Student: What chemical problem does this site on the DUF1653 domain-containing protein pose for a nanobody?

Tutor: It mixes lysines and an arginine with acidic and aromatic side chains, so a binder must match charges while covering greasy surfaces. The structures and outcomes here are computed, not measured, and real binding may differ.

Student: Here is the target: MREIKIGGKYKHYKGNLYEVIMVARDSDNPKRELVVYRGLYDSPEFGKNPVWVRSKEDFLAKVTEDGKTFFKFEEVMRKTE

And the starting nanobody: QVQLVESGGGLVRTGGSLRLSCAASGSGASDINAKWYRQAPGLQREWIATILVGQPPRYASSVEGRFTGSRENEETVYLYLNNLEPEDTAVYYCEVSPIDSDESYWGQGTQVTVSS

Numbering is sequential along each chain, not by antibody convention. Each candidate mutates the template, the best nanobody so far. How is binding affected by D31F with L52Y?

Tutor: Negatively, by prediction. In the template, CDR1's Asp31 hydrogen-bonds to target Ser43 and the Glu45 backbone, while CDR2's Leu52 rests on target Gly15. Phenylalanine cannot make those bonds, but the candidate has no reliable placement, so either mutation could be responsible.

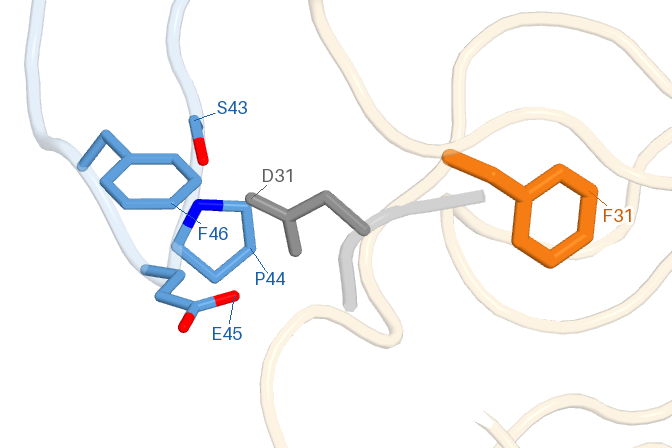
D31F near target Ser43 and Glu45, with the old side chain gray, the new orange and target residues blue. In every panel, a dashed line is a polar contact in that particular model; a bond that most other predictions lack is treated as absent in the text.

Student: Suppose someone swaps in D31M and N33S. Is that an upgrade?

Tutor: No, a predicted downgrade, with uncertain docking. Methionine also lacks Asp31's bonding oxygens, and serine may be too short for the CDR1 hydrogen bond from Asn33 to target Asn16.

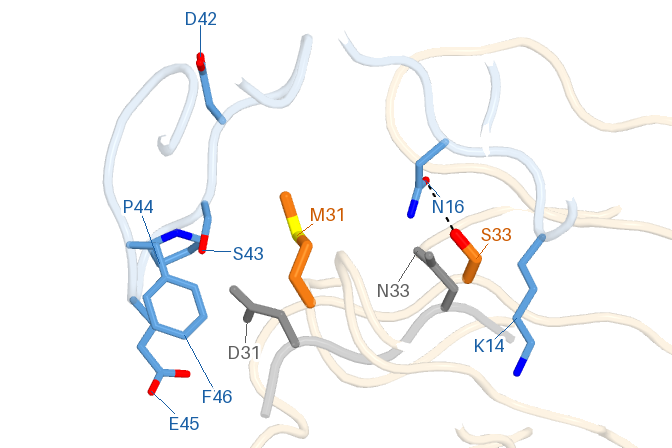
D31M and N33S near target Asn16, Ser43 and Glu45.

Student: Can you tell me whether S97G with S101Y damages the interface?

Tutor: Yes, predicted binding suffers. In CDR3, Ser97 lies against target Lys14, while Ser101 only grazes the target. Glycine removes a contacting side chain and tyrosine adds bulk, though the unresolved arrangement implicates neither specifically.

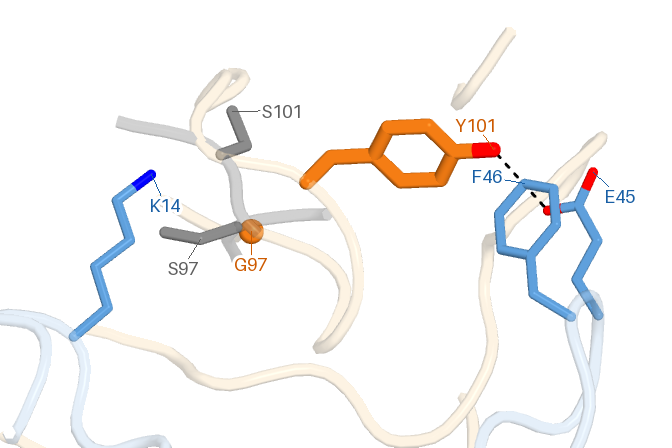
S97G and S101Y with target Lys14, Glu45 and Phe46.

Student: Should I expect D102S to boost binding?

Tutor: No, expect a decline. CDR3's Asp102 forms salt bridges with target Arg54 and Lys72 and hydrogen-bonds to His12. Neutral serine cannot pair those charges, which probably explains why no convincing complex emerges.

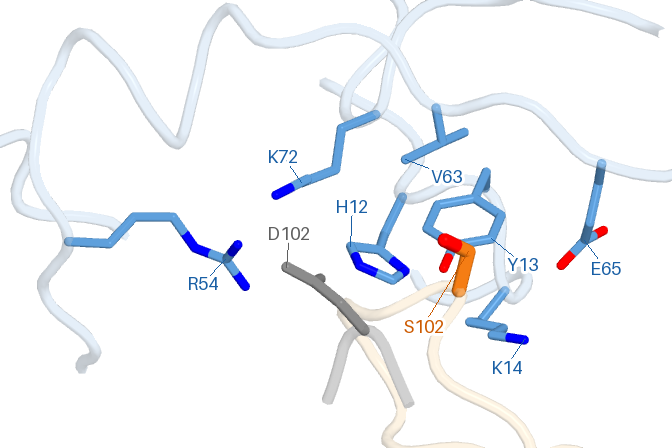
D102S overlaid on the template's pose, near target His12, Arg54 and Lys72.

Student: Is the I99Y, D100V variant predicted to bind more strongly?

Tutor: No, more weakly, and its position is unclear. In CDR3, Ile99 nestles against target Asn16, Tyr41 and Phe46, while Asp100 bonds to target Tyr18, Tyr37 and Arg54. Tyrosine might crowd the first patch, and valine cannot make those polar links.

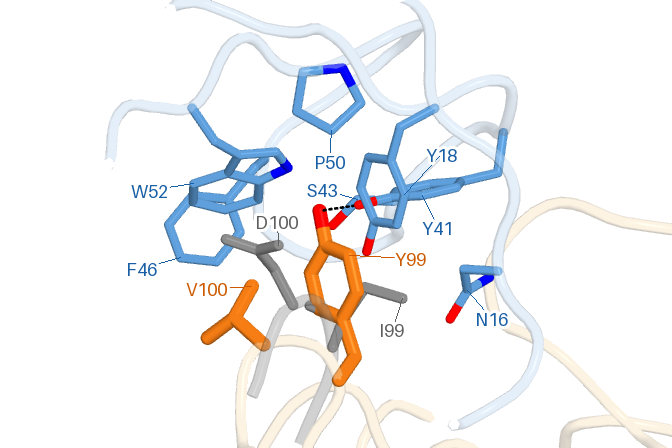
I99Y and D100V near target Tyr18, Tyr41, Phe46 and Trp52.

Student: Do G54T and S97I render the binder less effective?

Tutor: Yes, in the prediction, which finds no dependable fit. CDR2's Gly54 only skims target Asp42. Both mutations add branched bulk, which could strain that loop or crowd target Lys14 beside Ser97.

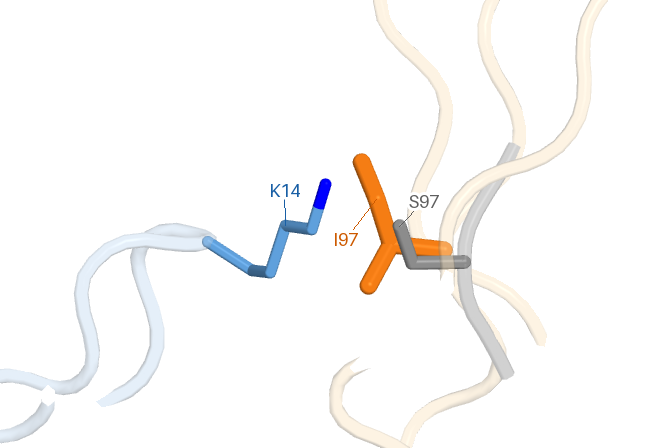
S97I overlaid on the template's pose, beside target Lys14.

Student: How does binding respond to D100W with D102G?

Tutor: Negatively, with no settled binding mode predicted. Both CDR3 salt bridges to target Arg54 become impossible, as does the one to Lys72. Losing Asp102 could suffice, given D102S.

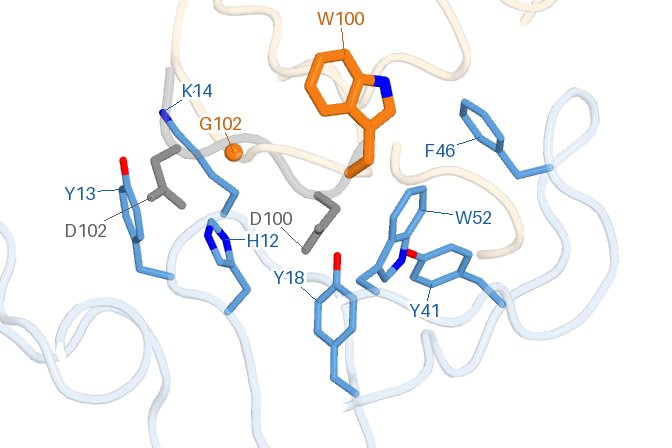
D100W and D102G near target His12, Phe46 and Trp52.

Student: Would K35R with D100W be an upgrade?

Tutor: Yes, a predicted upgrade, and this becomes the template. CDR1's Lys35 hardly reaches the target, whereas Arg35 forms a salt bridge with target Glu65, despite nearing the positive Lys14. Trp100 trades aspartate's polar bonds for packing against target Phe46 and Trp52. The binder's Gln55 and Ser97 also gain hydrogen bonds. Neither mutation can take sole credit.

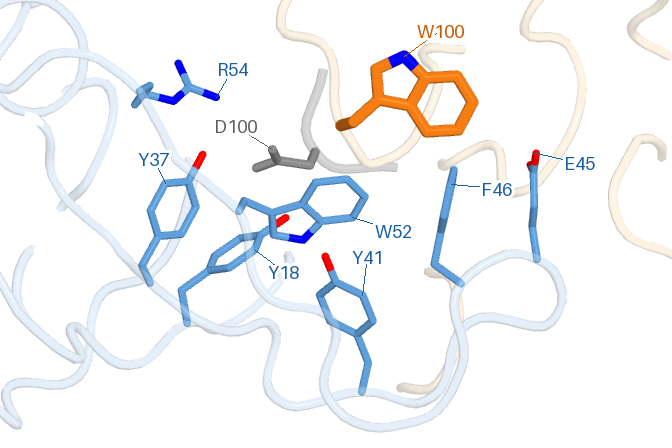
D100W among target Tyr18, Phe46, Trp52 and Arg54.

Student: Do R35V and Q55H damage the interface?

Tutor: Yes, predicted binding suffers badly, and the docking becomes doubtful. Valine cannot pair with target Glu65, and histidine may not reproduce the hydrogen bonds from CDR2's Gln55 to target Asn16 and the Leu17 backbone.

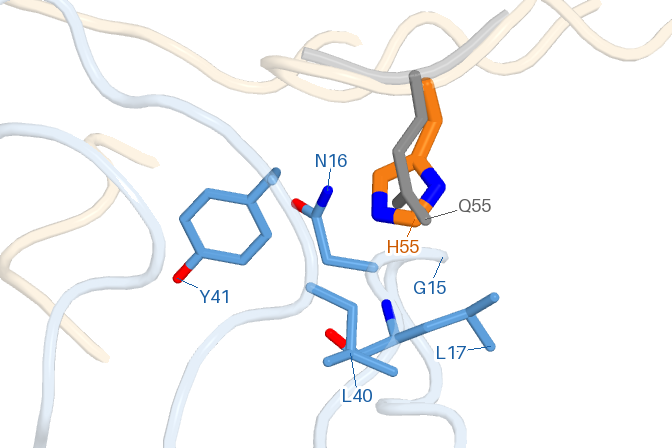
Q55H overlaid on the template's pose, near target Asn16 and Leu17.

Student: Should I expect a boost from L52W with R58N?

Tutor: No, expect a steep decline, with no trustworthy geometry. Removing CDR2's Arg58 should ease repulsion from target Lys11, but tryptophan may not fit where Leu52 meets target Gly15. That would agree with L52Y, although neither ring appears alone.

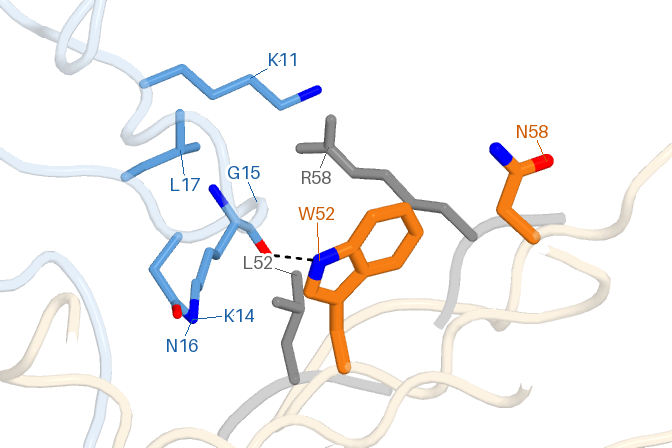
L52W and R58N near target Lys11, Gly15 and Asn16.

Student: Is I99V predicted to bind more strongly?

Tutor: No, it appears comparable, so Ile99 stays. Valine keeps the packing against target Asn16 and Tyr41 and the backbone hydrogen bond to Tyr18. Isoleucine's extra carbon seems dispensable here.

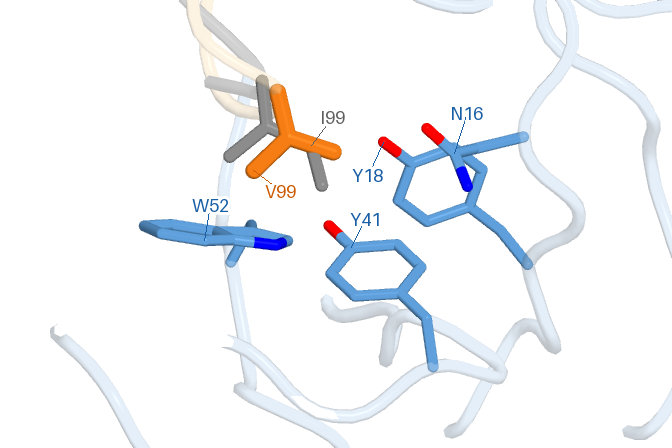
I99V near target Asn16, Tyr18 and Tyr41.

Student: Does D102A make the binder less effective?

Tutor: Yes, far less in the prediction, and its placement is unreliable. A methyl group offers nothing to target Arg54, Lys72 or His12. Like D102S, this single mutation points to the carboxylate as an anchor.

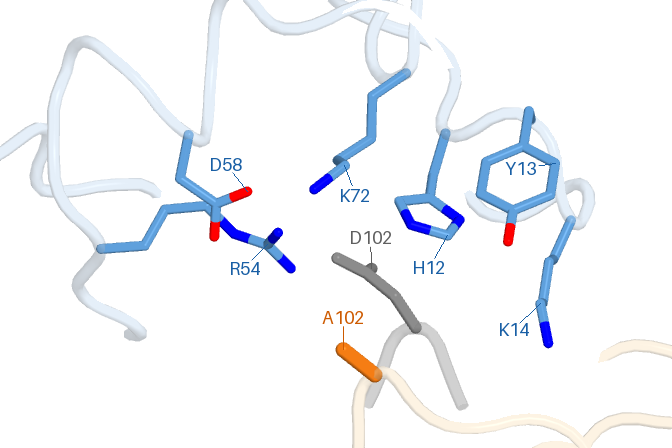
D102A overlaid on the template's pose, near target His12, Arg54 and Lys72.

Student: How is binding affected by N33Y and I99F?

Tutor: Negatively, by prediction, with the orientation left uncertain. The binder's Asn33 and Ile99 both touch target Asn16, and two aromatic rings may overfill that space.

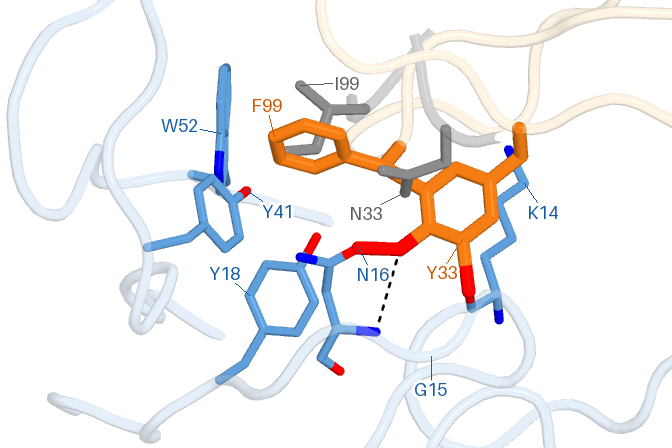
N33Y and I99F near target Asn16, Tyr18 and Tyr41.

Student: Suppose we take T50I with D102N. An upgrade?

Tutor: No, a large predicted downgrade, without a credible complex. CDR2's Thr50 only brushes target Lys14. Asparagine keeps Asp102's shape but not its charge, so lost salt bridges are the likelier cause, though T50I may contribute.

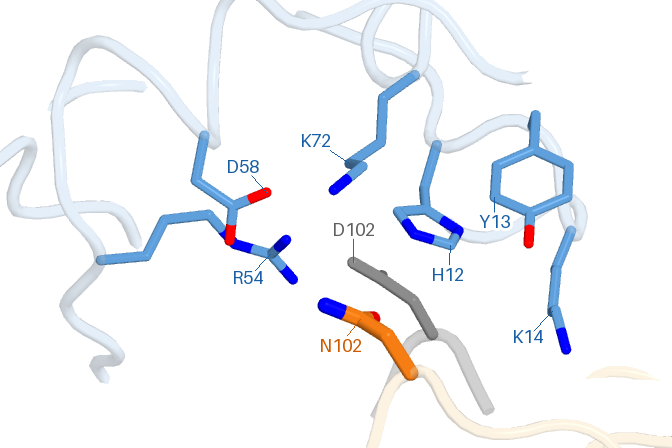
D102N overlaid on the template's pose, near target His12, Arg54 and Lys72.

Student: Can you tell me whether R35K with S97V harms the interface?

Tutor: Yes, predicted binding suffers. Lys35 loses the salt bridge to target Glu65. Val97 still touches target Lys14 but lacks serine's hydrogen bond, and two CDR3 backbone bonds to that lysine also disappear. Keeping charge or rough size seems insufficient for this pair.

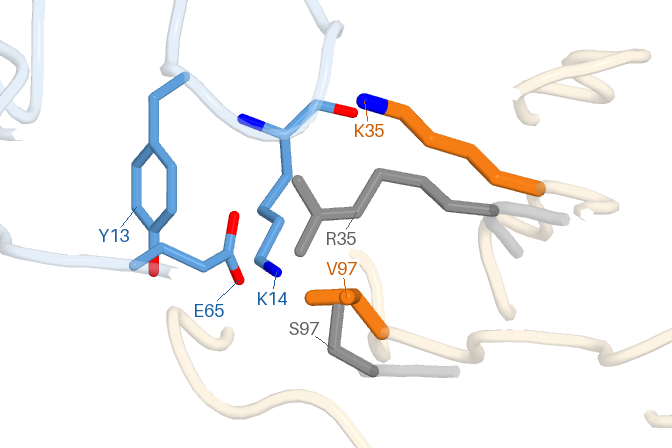
R35K and S97V with target Tyr13, Lys14 and Glu65.

Student: Should I expect D31N to boost binding?

Tutor: No, expect a decline. Asparagine still hydrogen-bonds to target Ser43 and Glu45, and removes a like-charge clash with the latter. The contacts don't explain the loss.

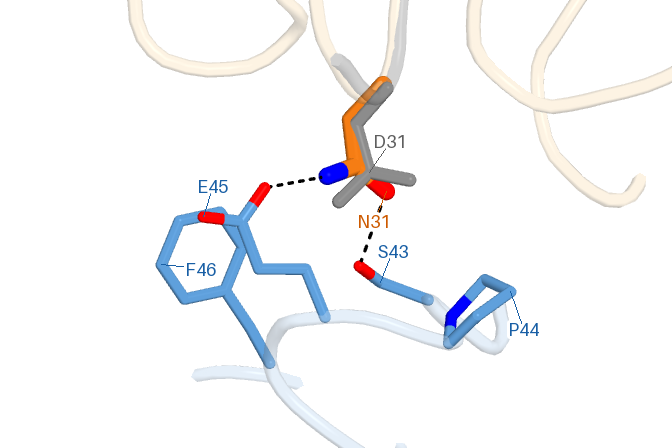
D31N near target Ser43, Pro44 and Glu45.

Student: Is the N33V, W100G variant predicted to bind more strongly?

Tutor: Yes, it appears stronger and becomes the template. Val33 gives up the hydrogen bond to target Asn16, and Gly100 gives up the packing on target Phe46 and Trp52. Meanwhile the binder's Arg35 settles against target Lys14, its Leu52 against Asn16, and its Tyr37 bonds to Glu65. Smaller residues may let neighbours seat better, but the two effects are inseparable.

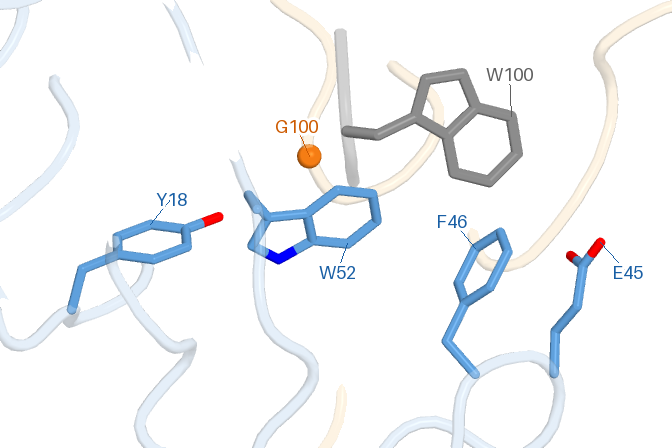
W100G near target Tyr18, Phe46 and Trp52.

Student: Does S101T render the binder less effective?

Tutor: No, it is predicted to be more effective, and is carried forward. Like serine, Thr101 merely grazes target His12. Elsewhere, the binder's Val33 now packs against target Lys14 and its Gln55 against Leu17, while two hydrogen bonds vanish, including the new one to Glu65. The benefit may be indirect, through CDR3's shape.

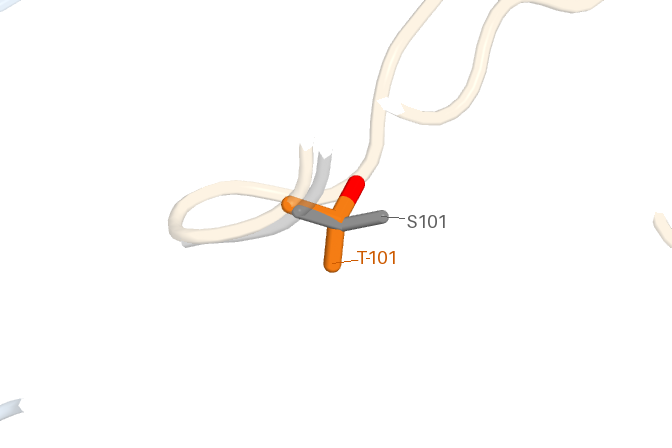
S101T, with no target residue close enough to draw.

Student: How is binding affected by T50V with G100S?

Tutor: Very negatively, by prediction. Val50 stays at the fringe of target Lys14, and Ser100 gains contact with target Phe46 and Trp52, so the contacts don't explain the drop. Perhaps this loop now needs glycine's flexibility, or Thr50's hydroxyl matters within the nanobody.

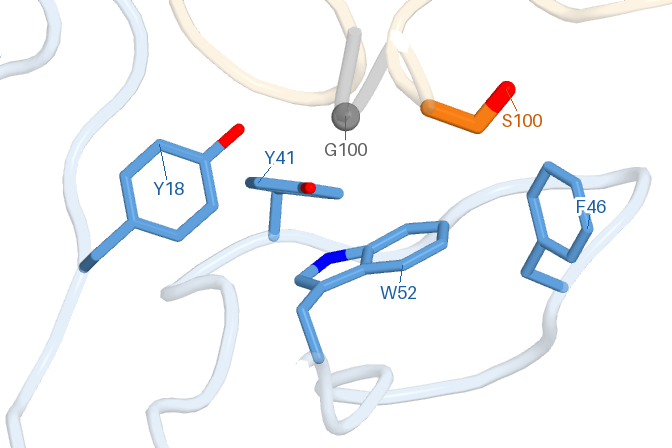
G100S near target Tyr18, Tyr41, Phe46 and Trp52.

Student: Which design is best overall?

Tutor: The one carrying N33V, K35R, D100G and S101T. It is predicted to bind far better than the start, with a confidently modelled interface.

Its sequence is: QVQLVESGGGLVRTGGSLRLSCAASGSGASDIVARWYRQAPGLQREWIATILVGQPPRYASSVEGRFTGSRENEETVYLYLNNLEPEDTAVYYCEVSPIGTDESYWGQGTQVTVSS

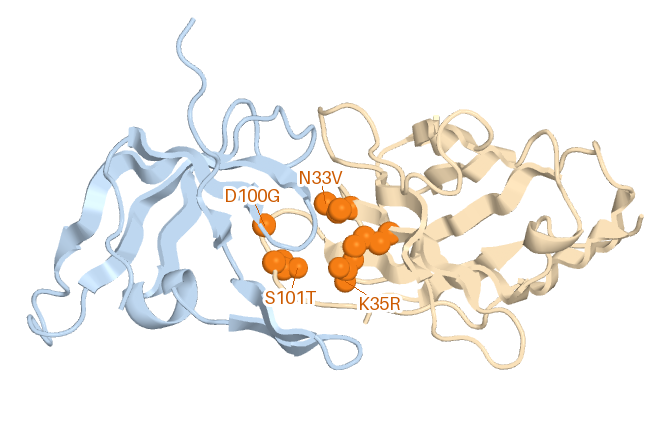
The final complex, with the target pale blue, the binder pale orange and side chains differing from the start as orange spheres.

Student: So what does this target want from a binder?

Tutor: The predictions most clearly favor aspartate at binder position 102, facing target Arg54, Lys72 and His12. They also favor Asp31 beside target Ser43 and Glu45, where even asparagine falls short, and isoleucine or valine at 99 against target Asn16 and Tyr41.

Target Lys14 is surrounded by the binder's Glu95, supplying opposite charge, Ser97, supplying a hydrogen bond, and Val33 and Arg35, supplying packing. That arginine also reaches target Glu65. Threonine is favored at binder position 101 and glycine at 100, although support for Val33, Arg35, Ser97 and Gly100 comes only from paired mutations.

The predictions argue against neutralizing Asp102 or Asp31 and, more tentatively, against replacing Thr50 or putting aromatic rings at binder positions 33, 52 and 99.